# Designing a minibinder for the cupin domain of a ureidoglycine aminohydrolase

Our target is an (S)-ureidoglycine aminohydrolase cupin domain-containing protein from seed plants.

Target sequence: MASMFMAPTFSLLSVNRSSSGCRKPDCTPRQYHAITMRIEKPLEELYNVRVERQVSPKRLEELGVSRWSIWKTGKSRLPWDWHVDQLVYIEEGEVRVVPDGSKKYMQFVAGDLVRYPKWFEADLFFNGPYQERYRFRAYGDD

Starting binder, 82 residues: QEDYDNYTIDELMELIEEYFSSSDAAWAQARLKEIREYLKENGKSEEYARKTFERILDALQNGKEEQAKGLLEKLLEVLKAQ

Backbone model:
Amino acid sequence: MASMFMAPTFSLLSVNRSSSGCRKPDCTPRQYHAITMRIEKPLEELYNVRVERQVSPKRLEELGVSRWSIWKTGKSRLPWDWHVDQLVYIEEGEVRVVPDGSKKYMQFVAGDLVRYPKWFEADLFFNGPYQERYRFRAYGDD
Amino acid sequence: QEDYDNYTIDELMELIEEYFSSSDAAWAQARLKEIREYLKENGKSEEYARKTFERILDALQNGKEEQAKGLLEKLLEVLKAQ
């Protein structure tokens, strides 16, 4: 009895009788496991954008970041499409990256090392002073 | 945003040279000459270069000359990497 139905009023009507549990959104055990095993992937992973957060000075020295090109901007929007892989180390500020076809963004901040893959397309949004070191893919890099 | 569909790629480069301030004019001319040489060797990159030229012109028209310089350098590095 008590294990039975919820308050009819809340369910609007009574409720159905017709079915129970099965509408609990519903999932059969397999669907439920699939749903729980499909925790949302980071947007970076979906678009194959690699990030190393807060990279150590030793890592930066190994990569030779101090010899990379510099790019600076203030607050701005820049649409971009990568025809070559790019490594970016962010020295100041932040960027929000909105992949084409997405309503979500990735965010990278000073201290992060990012690799944008060939054929990625996105809108880049810079908020405030922003400075990065960058290098387009060198032969043999991975 | 202006519509550049009716411009040849050489016309876009000429506009870019014209829009840079006199203090950057020689620098920009040298970069564009180098880009022109890469495009002669690889015409497949012309459509990509056009997209970037339009971004550079937008930056220059909005007074963002340092951004425009950086974009021109990025384009040259992309062309060299291909």

Every structure and every effect on binding here is a computer prediction, not a measurement.

## 1. E77V

With E77V, predicted binding suffers badly. The binder's Glu77, on helix 4, hydrogen-bonds to the target's Ser69 and Tyr134 and rests against its Phe136. Valine is shorter and cannot make those bonds, which may be why the mutant finds no reliable placement.

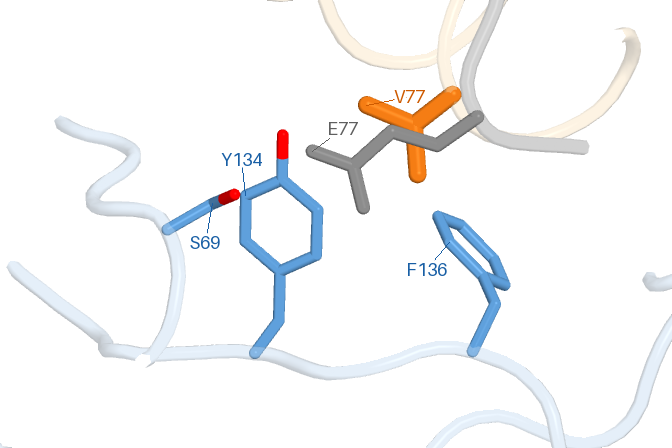
E77V beside target Ser69, Tyr134 and Phe136, with the old side chain gray, the new one orange and target residues blue. Throughout, dashed lines are the polar contacts of just the one model drawn; some don't hold up in repeat predictions, and the text doesn't count them.

## 2. G70S

G70S sharply destabilizes the modelled complex. The binder's Gly70, also on helix 4, just grazes the target's Trp71 and Tyr134. With serine, the docking becomes uncertain, so perhaps there is no room here for even a small side chain.

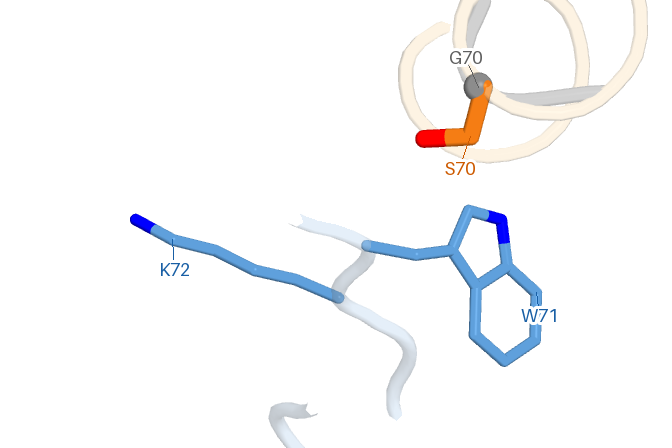
G70S, laid onto the parent's pose, near target Trp71 and Lys72.

## 3. V78Q

V78Q is a large gain for predicted binding. On helix 4, the binder's Val78 simply leans on the target's Phe136. Glutamine keeps that contact and reaches further, hydrogen-bonding to the target's Trp80 and to the backbone of its Asp81 and His83. An amide both donates and accepts hydrogen bonds, which probably suits this polar stretch. This mutant becomes the parent.

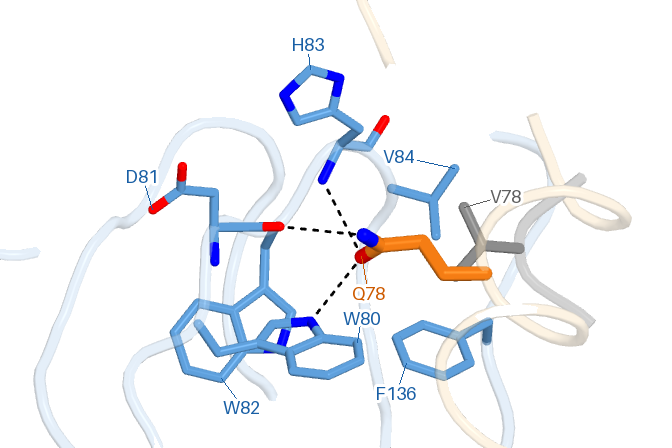
V78Q among target Trp80, Asp81, His83 and Phe136.

## 4. R55V/L75R

In the R55V/L75R mutant, predicted recognition of the target is poorer. On helix 3, Val55 touches the target's Leu78 in place of its Pro79. On helix 4, Arg75 forms a salt bridge with the target's Asp81, but the binder's Tyr48 loses its contact with that aspartate and Lys51 its salt bridge. We cannot yet separate the swaps, and we keep the parent.

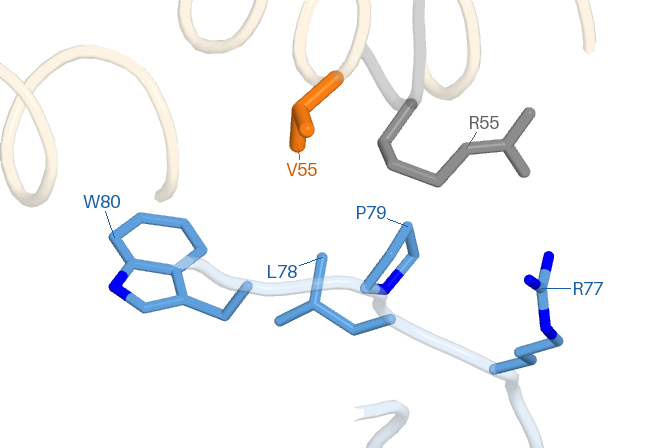
R55V near target Arg77, Leu78, Pro79 and Trp80.

## 5. E77K/A81R

Computationally, the binder carrying E77K/A81R binds far less favorably than the parent. Lysine reverses the charge at position 77, while bulky arginine replaces a helix 4 alanine nestled against the target's Val84 and Phe136. No dependable complex emerges, and either swap could be responsible.

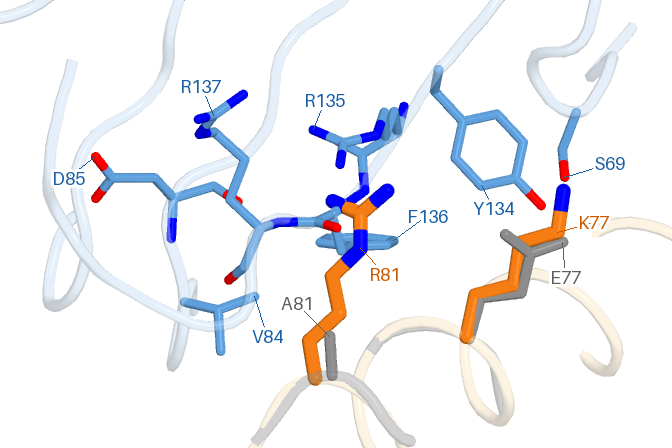
E77K/A81R, laid onto the parent's pose, near target Ser69, Val84, Tyr134 and Phe136.

## 6. E77N/Q82S

As for E77N/Q82S, predicted binding suffers. The binder's Asn77 hydrogen-bonds to the target's Ser69 and Tyr134, but is shorter than glutamate and uncharged. At the binder's tip, Ser82 only brushes the target's His83 and Val84, where glutamine sat snugly. Either difference might account for the loss.

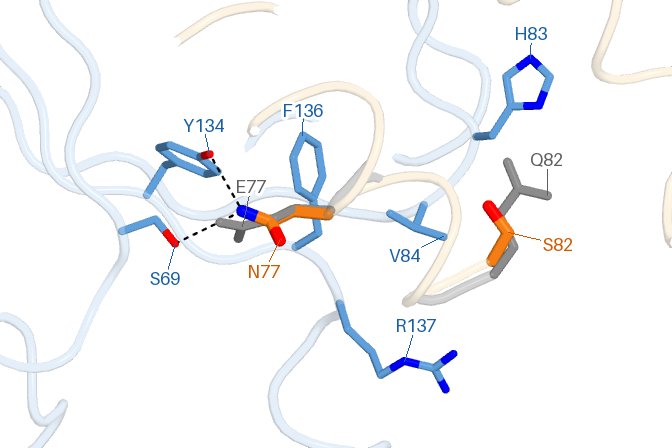
E77N/Q82S with target Ser69, His83, Val84, Tyr134 and Phe136.

## 7. S45A/R55I

S45A/R55I leaves the modelled complex about as stable as before. Position 45, on helix 3, has no lasting contact either way. The binder's Ile55 lies against the target's Leu78 and Pro79 and removes a positive charge near its Arg77. That sounds helpful, yet the pair brings no clear benefit, so the parent stays.

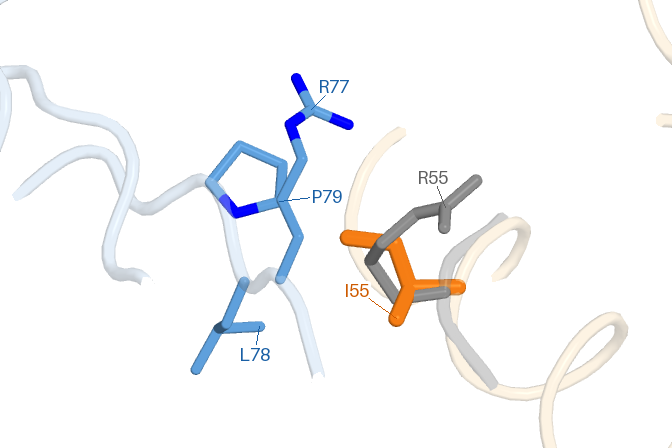
R55I beside target Arg77, Leu78 and Pro79.

## 8. E77K

E77K on its own is a large loss for predicted binding. The binder's lysine still hydrogen-bonds to the target's Ser69 and lies along its Tyr134 and Phe136, so the contacts explain little. Taking the swaps at this position together, we might infer that glutamate's charge or shape matters.

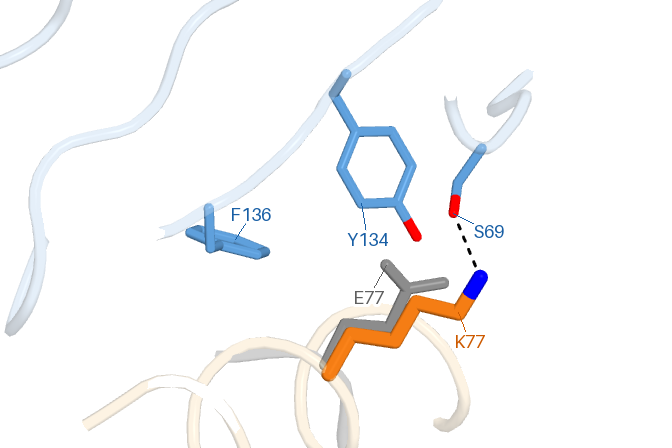
E77K against target Ser69, Tyr134 and Phe136.

## 9. L75R

In the L75R mutant, predicted recognition is much poorer. The binder's Leu75 only skims the target's Trp80, whereas arginine presses against it and pairs with the target's Asp81. Once again, the binder's Tyr48 and Lys51 lose their hold on that aspartate. The new salt bridge seems to displace a better arrangement.

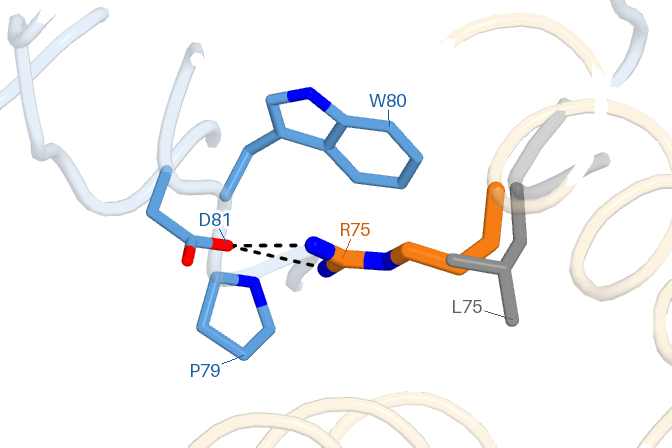
L75R near target Pro79, Trp80 and Asp81.

## 10. Y48K/K64E

The binder carrying Y48K/K64E is computed to bind less favorably than the parent. On helix 3, Lys48 still meets the target's Asp81 and His83, but without tyrosine's broad ring. In a binder loop, Glu64 gives up a faint contact with the target's Lys75. The missing ring is a plausible cause, though neither swap is isolated.

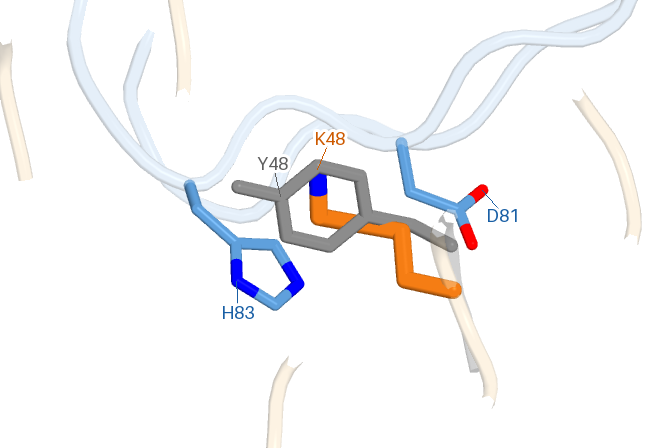
Y48K beside target Asp81 and His83.

## 11. Q78R/A81I

With Q78R/A81I, predicted binding suffers heavily. The binder's Arg78 keeps the hydrogen bond to the backbone of the target's His83, but loses those to its Trp80 and Asp81. The binder's Ile81, though larger than alanine, makes only glancing contact with the target's Val84 and Phe136. Both swaps may spoil the fit.

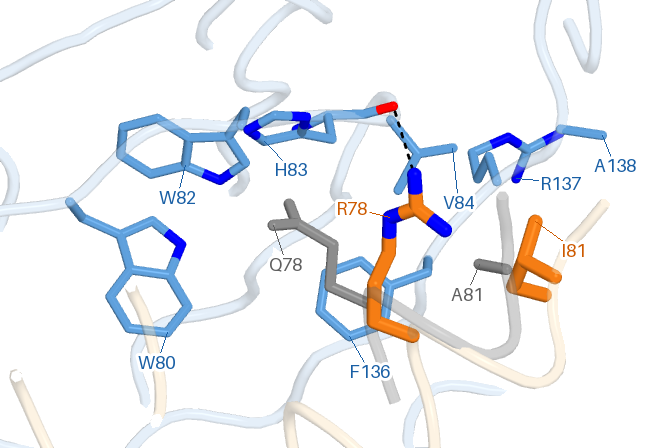
Q78R/A81I among target Trp80, His83, Val84, Phe136 and Ala138.

## 12. Q82M

Q82M strongly destabilizes the predicted complex. Like glutamine, the binder's methionine sits against the target's His83 and Val84, and its backbone gains a hydrogen bond to the target's Arg137. Further away, however, the binder's Lys51 loses its salt bridge to the target's Asp81. Perhaps the binder shifts, trading a valuable contact for a lesser one.

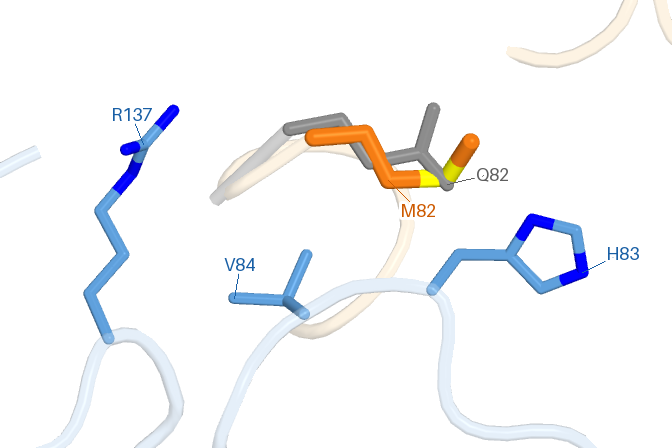
Q82M with target His83, Val84 and Arg137.

## 13. Q78R/A81G

Q78R/A81G is a large loss for predicted binding. The binder gives up Gln78's amide along with Ala81's methyl group, and glycine also tends to loosen a helix. The mutant has no trustworthy placement. Both mutants with Arg78 fare badly, but each carries a second swap, so we cannot blame arginine alone.

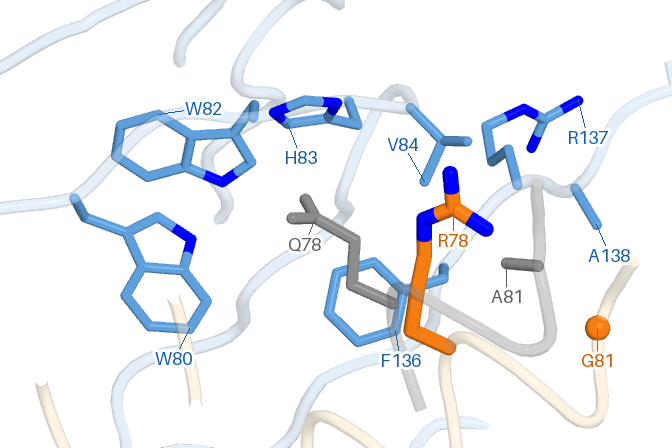
Q78R/A81G near target Trp80, His83, Val84 and Phe136.

## 14. K51N

In the K51N mutant, recognition is predicted to be far poorer. Lys51 reaches from the binder's helix 3 to form its salt bridge with the target's Asp81. Short, neutral asparagine hardly gets there. This single swap is our most direct evidence that the charge pair matters.

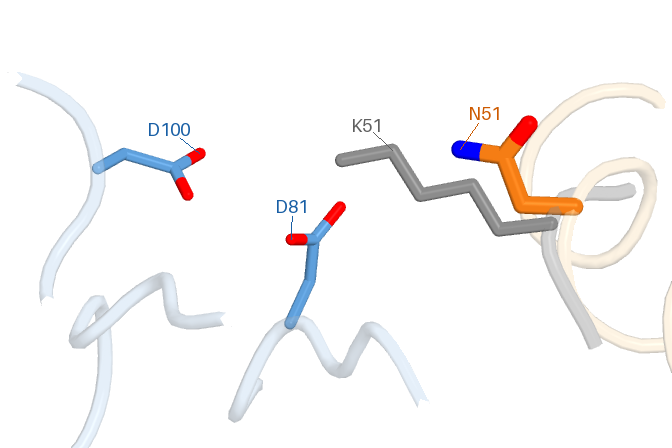
K51N near target Asp81 and Asp100.

## 15. E47K/K80R

Computationally, the binder carrying E47K/K80R binds more favorably than the parent. On helix 3, Lys47 comes into light contact with the target's Asp81 and Glu121, while position 80 on helix 4 stays clear of the target. A positive charge near those acids could help, but the contacts are thin and neither swap is tested alone. Both go forward into the new parent.

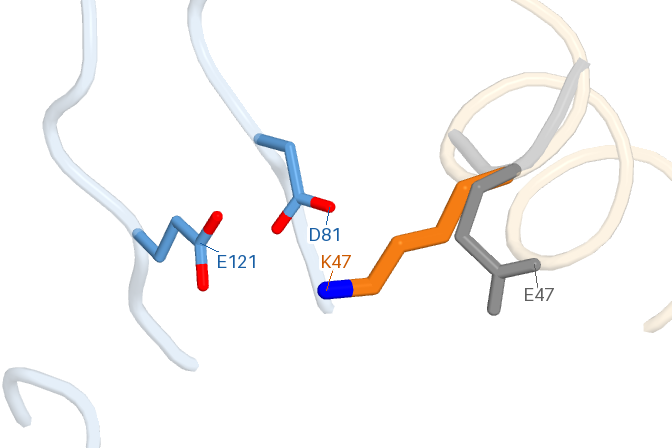
E47K near target Asp81 and Glu121.

## 16. Y48W

As for Y48W, predicted binding suffers severely. The binder's tryptophan adds contact with the target's Trp80 and a hydrogen bond to its His83. Meanwhile, the binder's Gln78 loses its bond to the His83 backbone, and its Gln67 the bond to the target's Thr73. The larger ring may push the partners out of alignment.

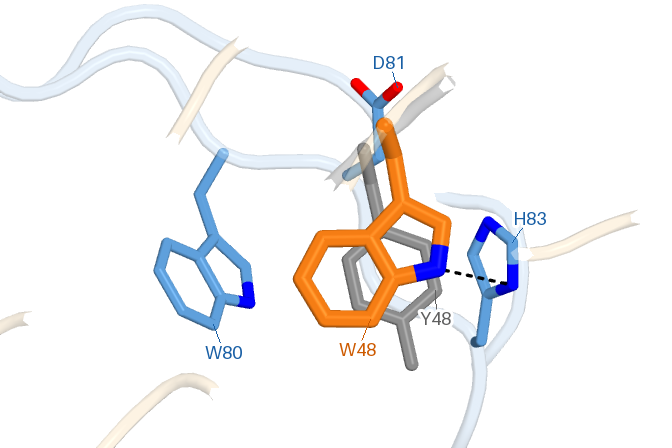
Y48W against target Trp80, Asp81 and His83.

## 17. E73A/L75R

E73A/L75R destabilizes the modelled complex. On helix 4, Ala73 drops a slight contact with the target's Tyr134. The binder's Arg75 again takes the target's Asp81, at the expense of the binder's Tyr48 and Lys51. We see this exchange in every mutant with Arg75, making it the likelier cause.

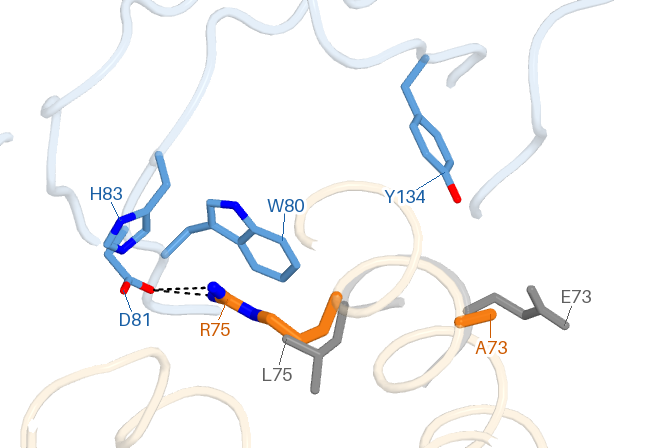
E73A/L75R with target Trp80, Asp81, His83 and Tyr134.

## 18. T52V

T52V is predicted to be essentially binding-neutral. On helix 3, valine replaces threonine's hydroxyl with a methyl and fits more closely against the target's Trp80. The added contact yields no clear gain, and the swap is not kept.

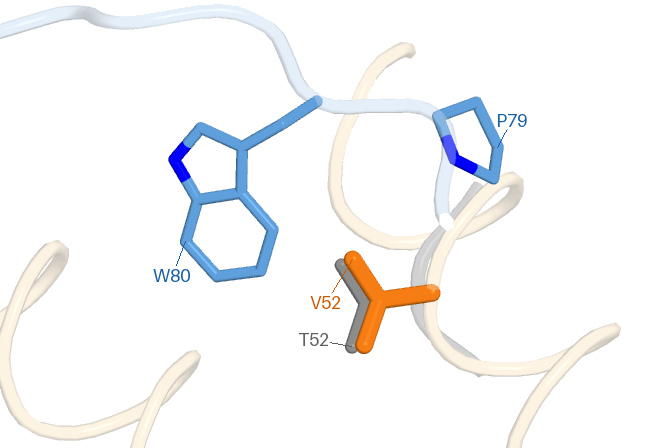
T52V beside target Pro79 and Trp80.

## 19. R55V

In the R55V mutant, predicted recognition stays about the same. The binder's valine rests on the target's Leu78 and Pro79, with no charge to repel its Arg77. This position appears tolerant, which points to L75R as the trouble in the earlier R55V/L75R pair. We keep the parent.

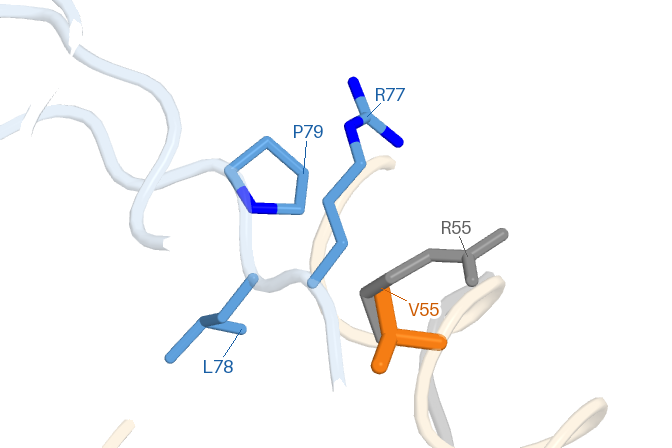
R55V alongside target Arg77, Leu78 and Pro79.

## What this target wants

The best design carries E47K/V78Q/K80R and is predicted to bind far better than the starting binder, with a confidently modelled interface.

Final sequence: QEDYDNYTIDELMELIEEYFSSSDAAWAQARLKEIREYLKENGKSEKYARKTFERILDALQNGKEEQAKGLLEKLLEQLRAQ

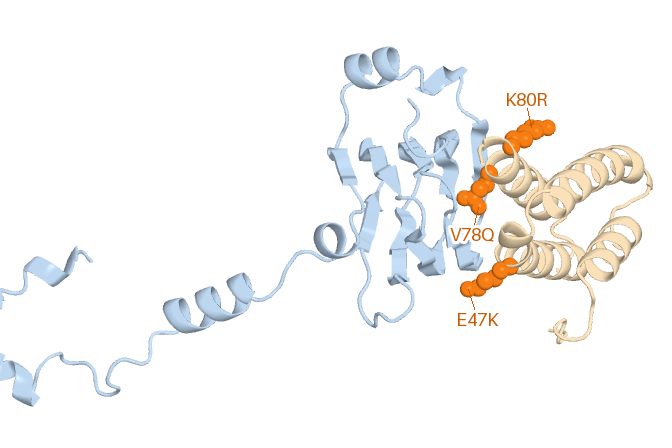
The whole final complex, target pale blue and binder pale orange, with side chains that differ from the start shown as orange spheres.

On the binder's helix 4, the predictions favor glutamine at 78, bonding to the target's Trp80 and nearby backbone, and glutamate at 77, facing its Ser69 and Tyr134. They favor glycine at 70 and glutamine at the tip, position 82. Alanine fits at 81, though it is never changed alone. The binder's Gln67, Leu71 and Lys74 also contact the target's Thr73, Leu78 and Glu132, respectively, but remain untested.

On helix 3, the predictions favor lysine at 51 paired with the target's Asp81, and tyrosine at 48 beside it. Lys47 and Arg80 help as a pair, while positions 52 and 55 tolerate valine.

The predictions argue against removing or reversing the charge at binder position 77, enlarging 70 or 48, placing methionine at 82, or adding an arginine at 75 that competes for the target's Asp81. On this surface, a new contact seems worthwhile only when the key existing ones survive.